# Designing a minibinder for a Vagococcus LURP-one-related protein

How can one small protein cover exposed oily side chains while also satisfying the charged and polar groups around them? That is the problem posed by this LURP-one-related family protein from Vagococcus, whose loops display aromatic residues and leucines close to lysines, and whose C-terminal stretch is rich in threonine and asparagine.

The target sequence, which may be one domain of the protein: MKKLYLKQQVFSFRDRFTIKDEREQDLYYVSGSIISLNKKLTIHDSTNQEVARIEEKLFKWLPQFSLVIANQEVAIIKKKLTFLKPSYVLEGTDITARGDFLSMNFTLARRGKSIATIKKAWFSWGDSYEISILDSEAELLTLGLVLAINFITNQESTTNTVNN

The starting design, an 83-residue minibinder: GEELVEELLEFLDERGLDIDDDNLDPEAFVDAVEEFVETLSDDYRFQRGTGTDKNGNPYKFVSILKKNPGSDNYSVLLYMRRN

Here is the predicted structure of the unmutated complex.
Amino acid sequence: MKKLYLKQQVFSFRDRFTIKDEREQDLYYVSGSIISLNKKLTIHDSTNQEVARIEEKLFKWLPQFSLVIANQEVAIIKKKLTFLKPSYVLEGTDITARGDFLSMNFTLARRGKSIATIKKAWFSWGDSYEISILDSEAELLTLGLVLAINFITNQESTTNTVNN
Amino acid sequence: GEELVEELLEFLDERGLDIDDDNLDPEAFVDAVEEFVETLSDDYRFQRGTGTDKNGNPYKFVSILKKNPGSDNYSVLLYMRRN
């Protein structure tokens, strides 16, 4: 089991973020970009090689992100229409995500077996998300999902104009 | 709760509207949601409008609201937005 840490913060596509291990070593760097209206987050390893990215899909009534690993779309992360509690589907995979996505307390499973868990935790740099990887092959997918859900949660508008 | 979501999705499906369709006509979708709300009790309201996200990009939204028990105030039950 491998544990990764991401600082709790409001993500900005102009900022660069790090993902650390239990020994505080930088394992990944995350950077964002906006090209036209297309929002993208890119994950680089310690050799500065792109290992994954998520790309926002435009013109959707519910948020969707394409998850690309090794230049292949391995999943589409879709927010489902729900009454109160957010729910997400990883289309194109046999992986399910369940839990409380507002508090970032959830589990990924494949065929009933837990492959990753996410929760809030304290870390040396302060309040963090702790990402426990039980299946090493799910590491990049889990990171992409965490980034997508965090972005979606923090992008909700506070300024609406009703036009009925 | 979740029964309203299932009813809305069935209502849309009966009209050939799939919320995940890449080619979904946004005005047809909005009109169908409004029509759906009109089938509900007088406690429900439909709203549509616009907004600006944190990056300055415009979006359109629709909402279904329900009157709070014993009050003149409404609560948002469903909210959907599209950039």

Every structure and binding outcome here comes from computation, and none is measured. Each mutant is built on the best design so far and compared with it. All swaps are in the binder.

## The binder's strands and helices

Is my colleague justified in expecting Q47->Y/R82->V to bind more poorly than the starting design?

Prediction: Yes, far more poorly. In the starting design, Q47 in the first strand rests on the target's V162 and N164, while R82 in the third lies against the target's F59, K60 and W61. The mutant cannot be placed reliably, so its contacts are unknown, and neither swap can be singled out.

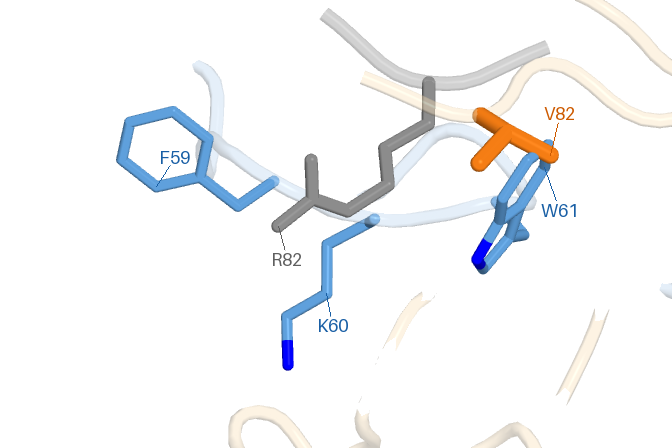
R82->V laid onto the earlier design's pose near the target's F59, K60 and W61, with the old side chain gray, the new one orange and target residues blue. Only one of the repeated predictions is pictured each time, with dashes for its possible hydrogen bonds; the discussion ignores those that don't recur across predictions.

How does P26->F/Y59->N/L77->M compare with the starting design in predicted affinity?

Prediction: It falls far short. The binder's Y59 originally hydrogen-bonds to the target's N160, L77 presses on the target's F83, and P26 in the second helix grazes the target's W61. Asparagine lacks tyrosine's reach, which might matter, but the model finds no dependable arrangement in which to check.

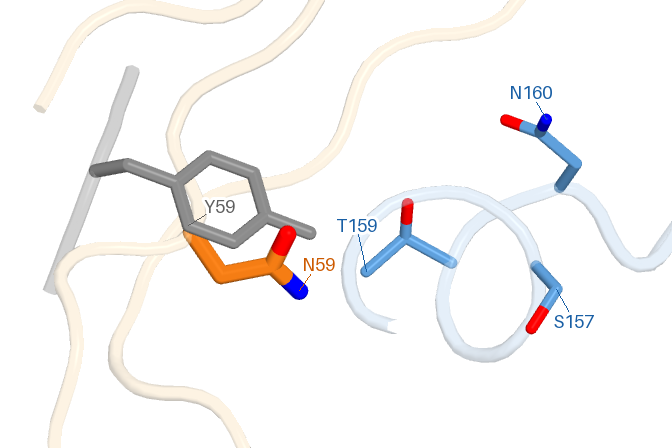
Y59->N, with the target's S157, T159 and N160.

Is G1->E/R82->K predicted to be a stronger binder?

Prediction: No, it binds about as well. Lysine keeps all three of arginine's partners, the target's F59, K60 and W61, plausibly because it too is long and positively charged. The binder's first residue only brushes the target's F83 in either form. Elsewhere, the binder's D20 gains a salt bridge to the target's K78, while its D53 loses one to K39.

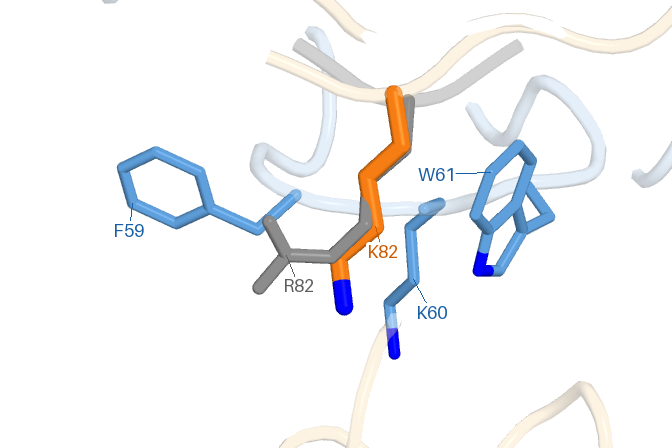
R82->K, with the target's F59, K60 and W61.

Does E6->D bring about stronger computed binding?

Prediction: No, binding matches the starting design. Neither acid makes lasting contact with the target from this spot in the first helix, so a shorter side chain probably matters little.

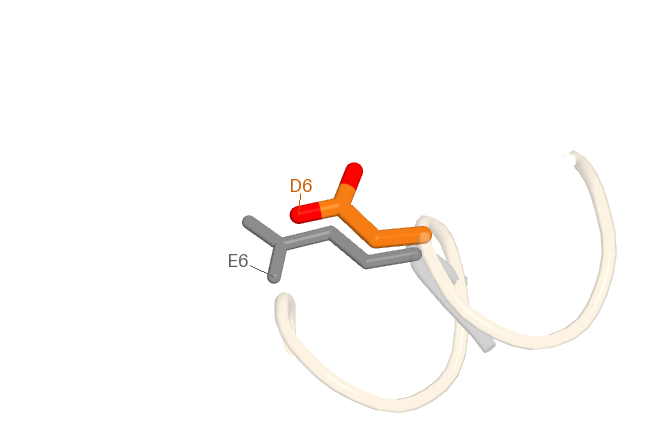
E6->D, with no target residue close enough to be drawn.

Is it true, as my colleague predicts, that Q47->E/R82->Y binds more poorly?

Prediction: Yes, by a wide margin. An acid replaces the glutamine beside the target's V162 and N164, and a rigid ring replaces the flexible arginine. No trustworthy complex emerges, and the two effects cannot be separated.

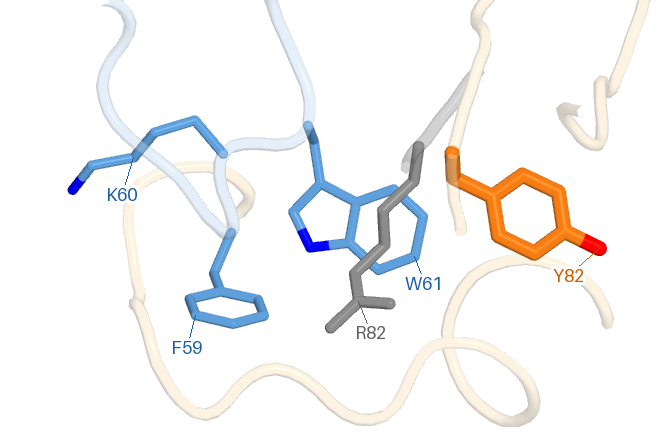
R82->Y, with the target's F59, K60 and W61.

How does the modelled affinity change with R82->L alone?

Prediction: It drops far below that of the starting design, and the binder no longer settles into a credible position. This single swap shows that R82 matters. Hydrophobic character alone is apparently not enough beside the target's F59 and W61.

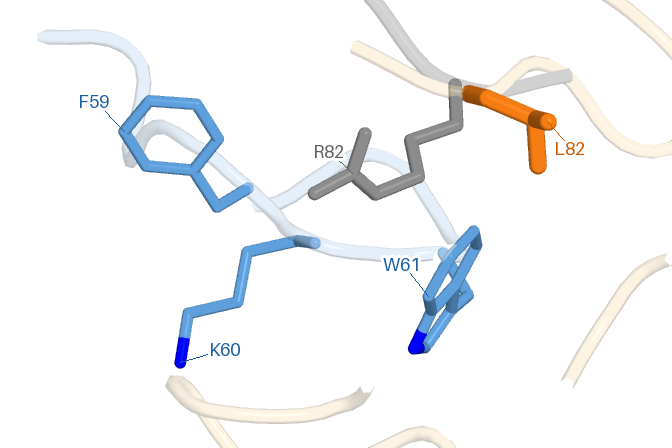
R82->L, with the target's F59, K60 and W61.

## The loop by the target's K39, and the hydrophobic patches

Is N55->D/N57->V expected to be a stronger binder?

Prediction: Yes, stronger. In the loop between the binder's first two strands, N55 rests on the target's I34. Aspartate keeps that contact and adds a salt bridge to the target's K39 and a hydrogen bond to its S12. Valine at 57 stays on the target's L37 and also meets K39. An acid for the lysine's charge and a nonpolar neighbour for its stem make chemical sense, though the credit belongs to the pair. Both swaps are carried forward.

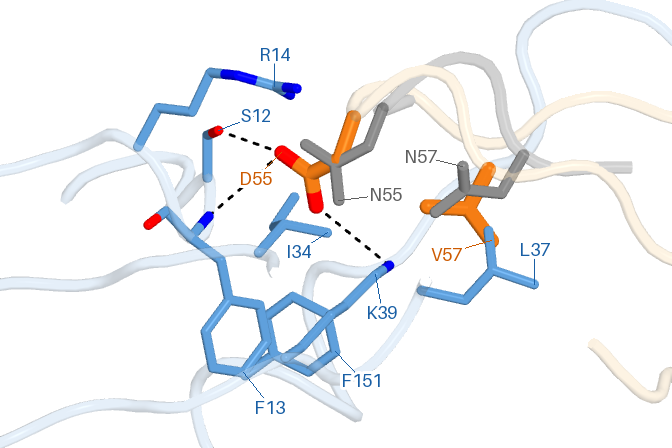
N55->D/N57->V, with target residues including S12, I34, L37 and K39.

Does F29->R/N83->I strengthen predicted binding over the best design so far?

Prediction: No, binding weakens greatly. F29 in the binder's second helix sits against the target's W61, which the arginine scarcely reaches. At the binder's C-terminus, isoleucine gains contact with the target's L58 and a backbone hydrogen bond with its F59. Losing the aromatic partner of W61 is the likelier cause, although neither swap is tested alone.

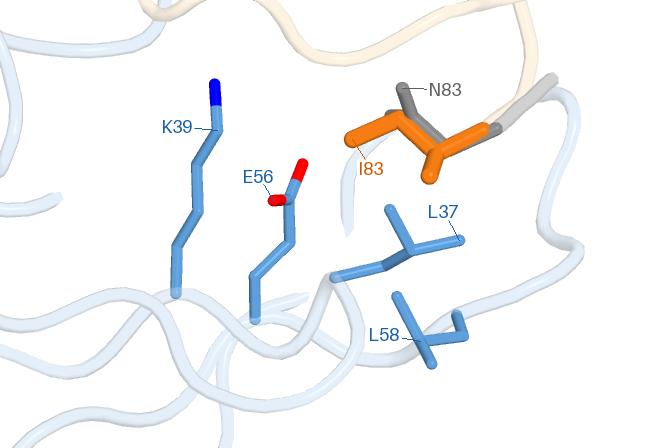
N83->I, with the target's L37, K39, E56 and L58.

My colleague expects L4->K to bind more poorly than the best design so far. Does the model agree?

Prediction: No, it binds more strongly. The leucine in the first helix has no persistent partner, whereas lysine lies against the target's F83, presumably using its hydrocarbon stem. The binder's E2 lets go of F83, but its L77 gains a backbone hydrogen bond with the target's L84 and its D20 a salt bridge with K78. The benefit may therefore come partly from a shift in seating. The swap is kept.

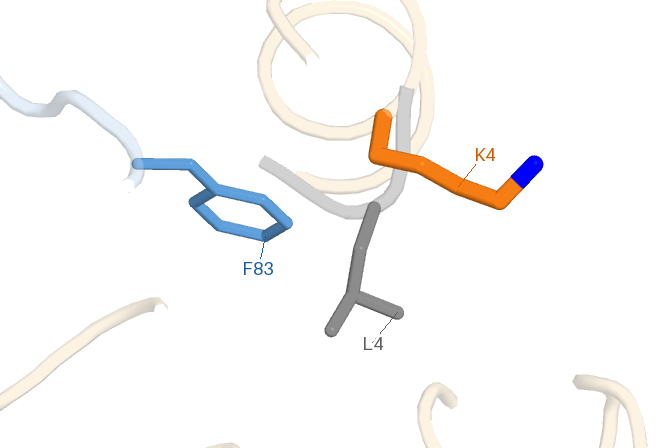
L4->K, with the target's F83.

## The strands facing the target's W61 and C-terminus

How does T52->H/K60->V/V76->W compare in computed affinity?

Prediction: It closely matches the best design so far. Valine at binder position 60 makes fuller contact with the target's W61 than lysine does, but the binder's M80 loses the target's L62. Histidine and tryptophan, like the residues they replace, only skim the target's T159 and L84 respectively, so their bulk adds little contact.

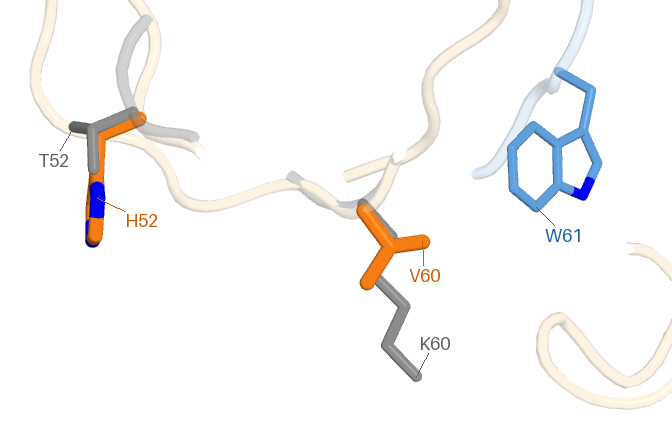
T52->H/K60->V, with the target's W61.

Is R82->L predicted to give a stronger binder on this newer background?

Prediction: No, a weaker one, though the drop is smaller than before. Leucine still touches the target's F59, K60 and W61, and the binder's D55 loses a hydrogen bond to the target's F13 backbone. These contacts do not readily explain the loss, but arginine's length or charge may supply something leucine cannot.

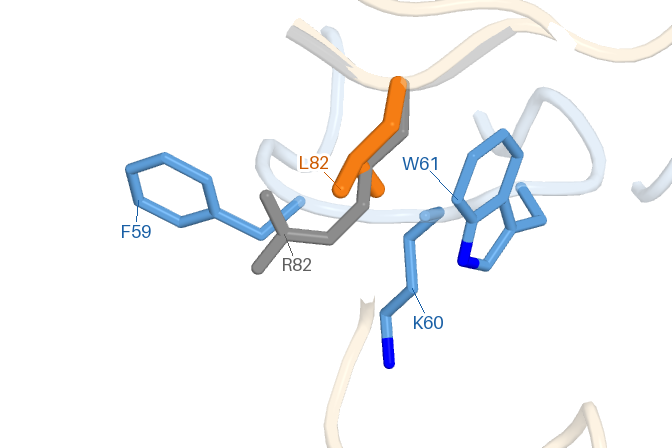
R82->L, with the target's F59, K60 and W61.

Does F61->W bring about stronger modelled binding?

Prediction: No, binding stays level. The binder's F61, in the second strand, lies on the target's N160, T161 and V162. Tryptophan gives these up and merely grazes the target's W61, while the backbone of the binder's F46 and R48 loses its hydrogen bonds to the target's N163 and N164. New contacts from the binder's N83 to the target's L58 and F59 may compensate.

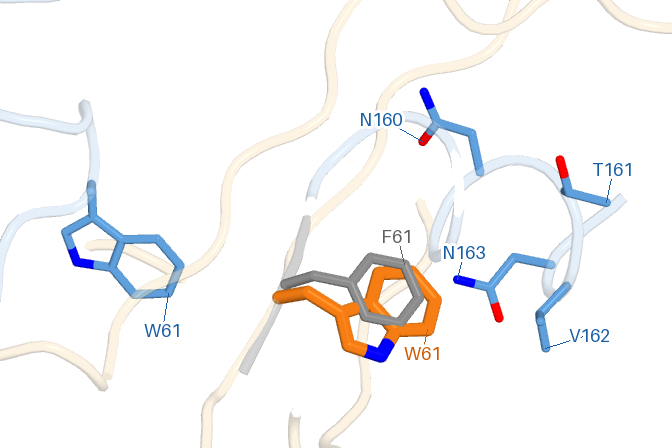
F61->W, with the target's W61 and N160 to N163.

Is V62->L a poorer binder in the model, as my colleague suspects?

Prediction: No, binding is comparable. Valine and leucine both sit against the target's W61, suggesting that either aliphatic side chain can cover this part of the ring.

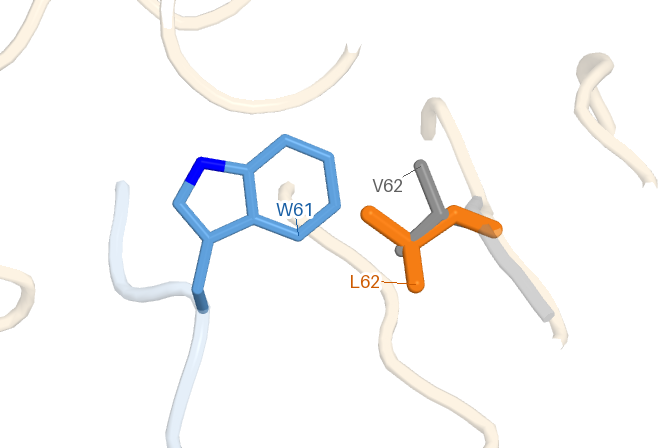
V62->L, with the target's W61.

Where does L8->V/V76->T/N83->D stand in expected affinity?

Prediction: It falls short of the best design so far. Aspartate at the binder's end touches the target's L58 and hydrogen-bonds to its F59 backbone, but brings negative charge close to the target's E56. The other two swaps give up faint contacts with the target's F83 and L84, and the binder's K4 and L77 lose their respective links to those same residues. Repulsion and a looser hold on this loop could both contribute.

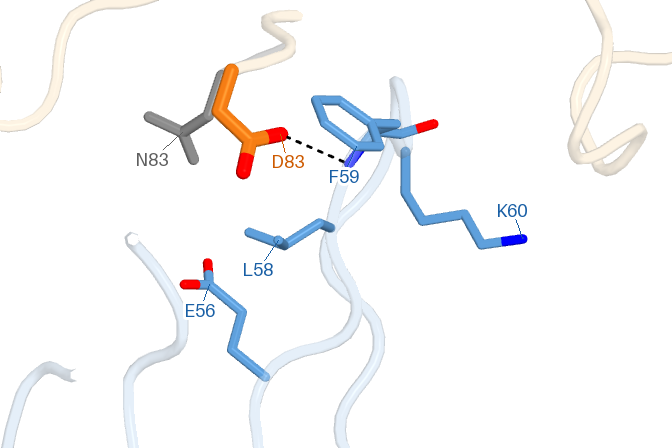
N83->D, with the target's E56, L58, F59 and K60.

Is Q47->R/F61->W/V62->L computed to be a stronger binder?

Prediction: Yes, stronger. Where Q47 simply rests on the target's V162, arginine hydrogen-bonds to the target's N163 backbone and to N164. The new tryptophan lies on N163, and the leucine keeps contact with the target's W61. The backbone bonds from the binder's F46 and R48 disappear, while its Y59 and S63 gain hydrogen bonds to N163 and N164 respectively.

F61->W and V62->L each make little difference alone, which points to the arginine or to cooperation among the swaps. Q47->R is not tested by itself. All three are carried forward.

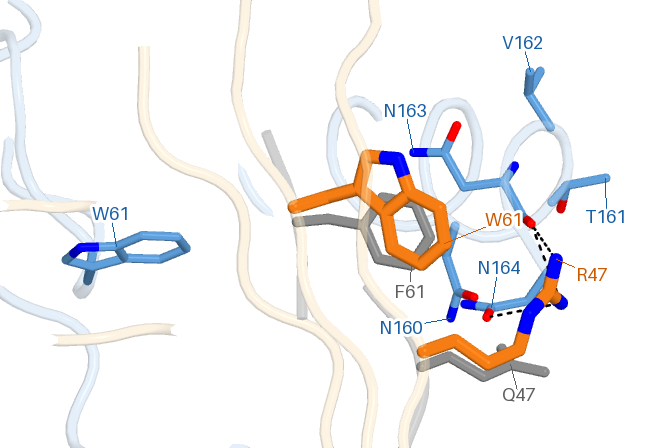
F61->W/Q47->R, with the target's W61 and N160 to N164.

## The edges of the interface

Does P26->E lead to stronger predicted binding?

Prediction: No, binding weakens. Both residues are only marginally in touch with the target's W61, so local contacts explain little. Further away, the binder's Y59, S63 and V76 lose their links to the target's N163 and N164. Proline may help set the shape of the binder where its second helix begins.

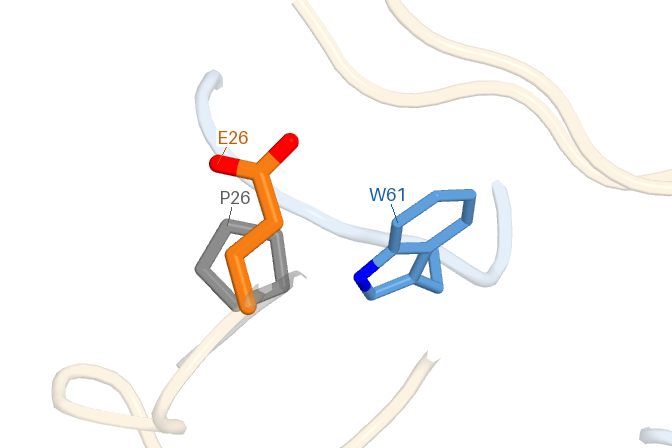
P26->E, with the target's W61.

Would you share my colleague's prediction that D55->N/Y59->F/N83->K binds more poorly?

Prediction: Yes, it binds much more poorly. Neutralizing the binder's D55 removes its salt bridge to the target's K39. Phenylalanine lacks the hydroxyl of Y59 and holds neither the target's N163 nor its T159. The terminal lysine pairs with the target's E56, but sits near the like-charged K39 and gives up contacts with L58 and F59. Any of these losses could contribute.

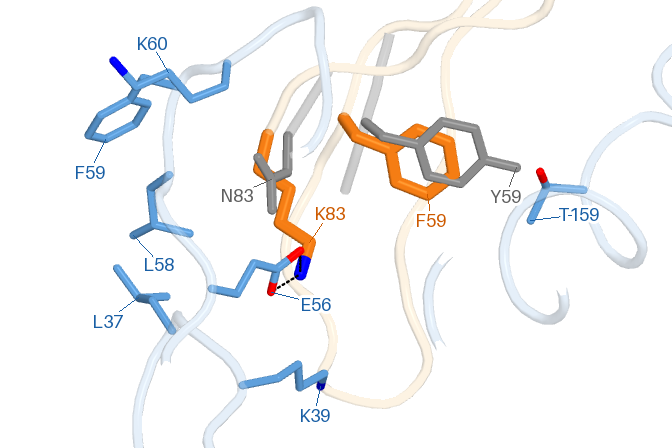
N83->K/Y59->F, with target residues including K39, E56, L58, F59 and T159.

## What the target wants from a binder

The best design overall carries L4->K/Q47->R/N55->D/N57->V/F61->W/V62->L. It is predicted to bind far better than the starting design, with a confidently modelled interface.

Its sequence: GEEKVEELLEFLDERGLDIDDDNLDPEAFVDAVEEFVETLSDDYRFRRGTGTDKDGVPYKWLSILKKNPGSDNYSVLLYMRRN

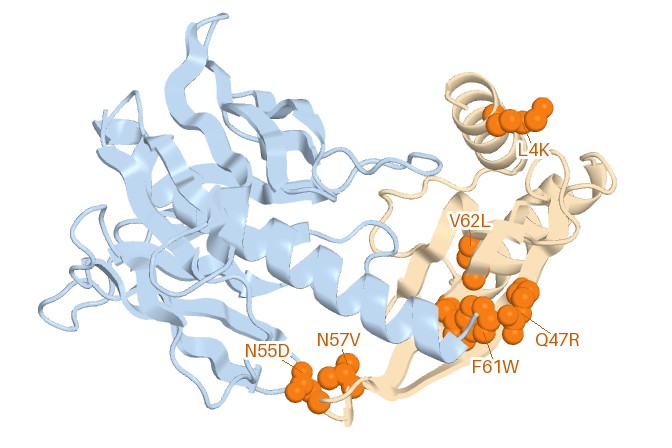
The whole final complex, with the target pale blue, the binder pale orange and the side chains that differ from the start as orange spheres.

The predictions favor nonpolar cover for two target loops. The binder's I19, F29, V30, L62 and M80 surround the target's W61, while its V5, L8, L9, I64, L77, L78 and the stem of K4 cover the loop from L81 to L84. Binder position 82 wants a long, positive side chain along the target's F59, K60 and W61: arginine, or probably lysine.

Around these patches, the favored design offers acids to the target's lysines, pairing D53 and D55 with K39, D22 with K60 and D20 with K78, and places V57 on the target's L37. It meets the target's polar C-terminal stretch with hydrogen bonds from R47, Y59, S63, Y79 and R81, supported by its own tryptophan at 61.

The clearest things to avoid in the binder, each predicted to weaken binding on its own, are leucine at 82 and glutamate in place of P26. Evidence from combined swaps also argues, less firmly, against losing the ring of F29, the charge of D55 or the hydroxyl of Y59, and against a charged side chain at 83, near both E56 and K39 of the target.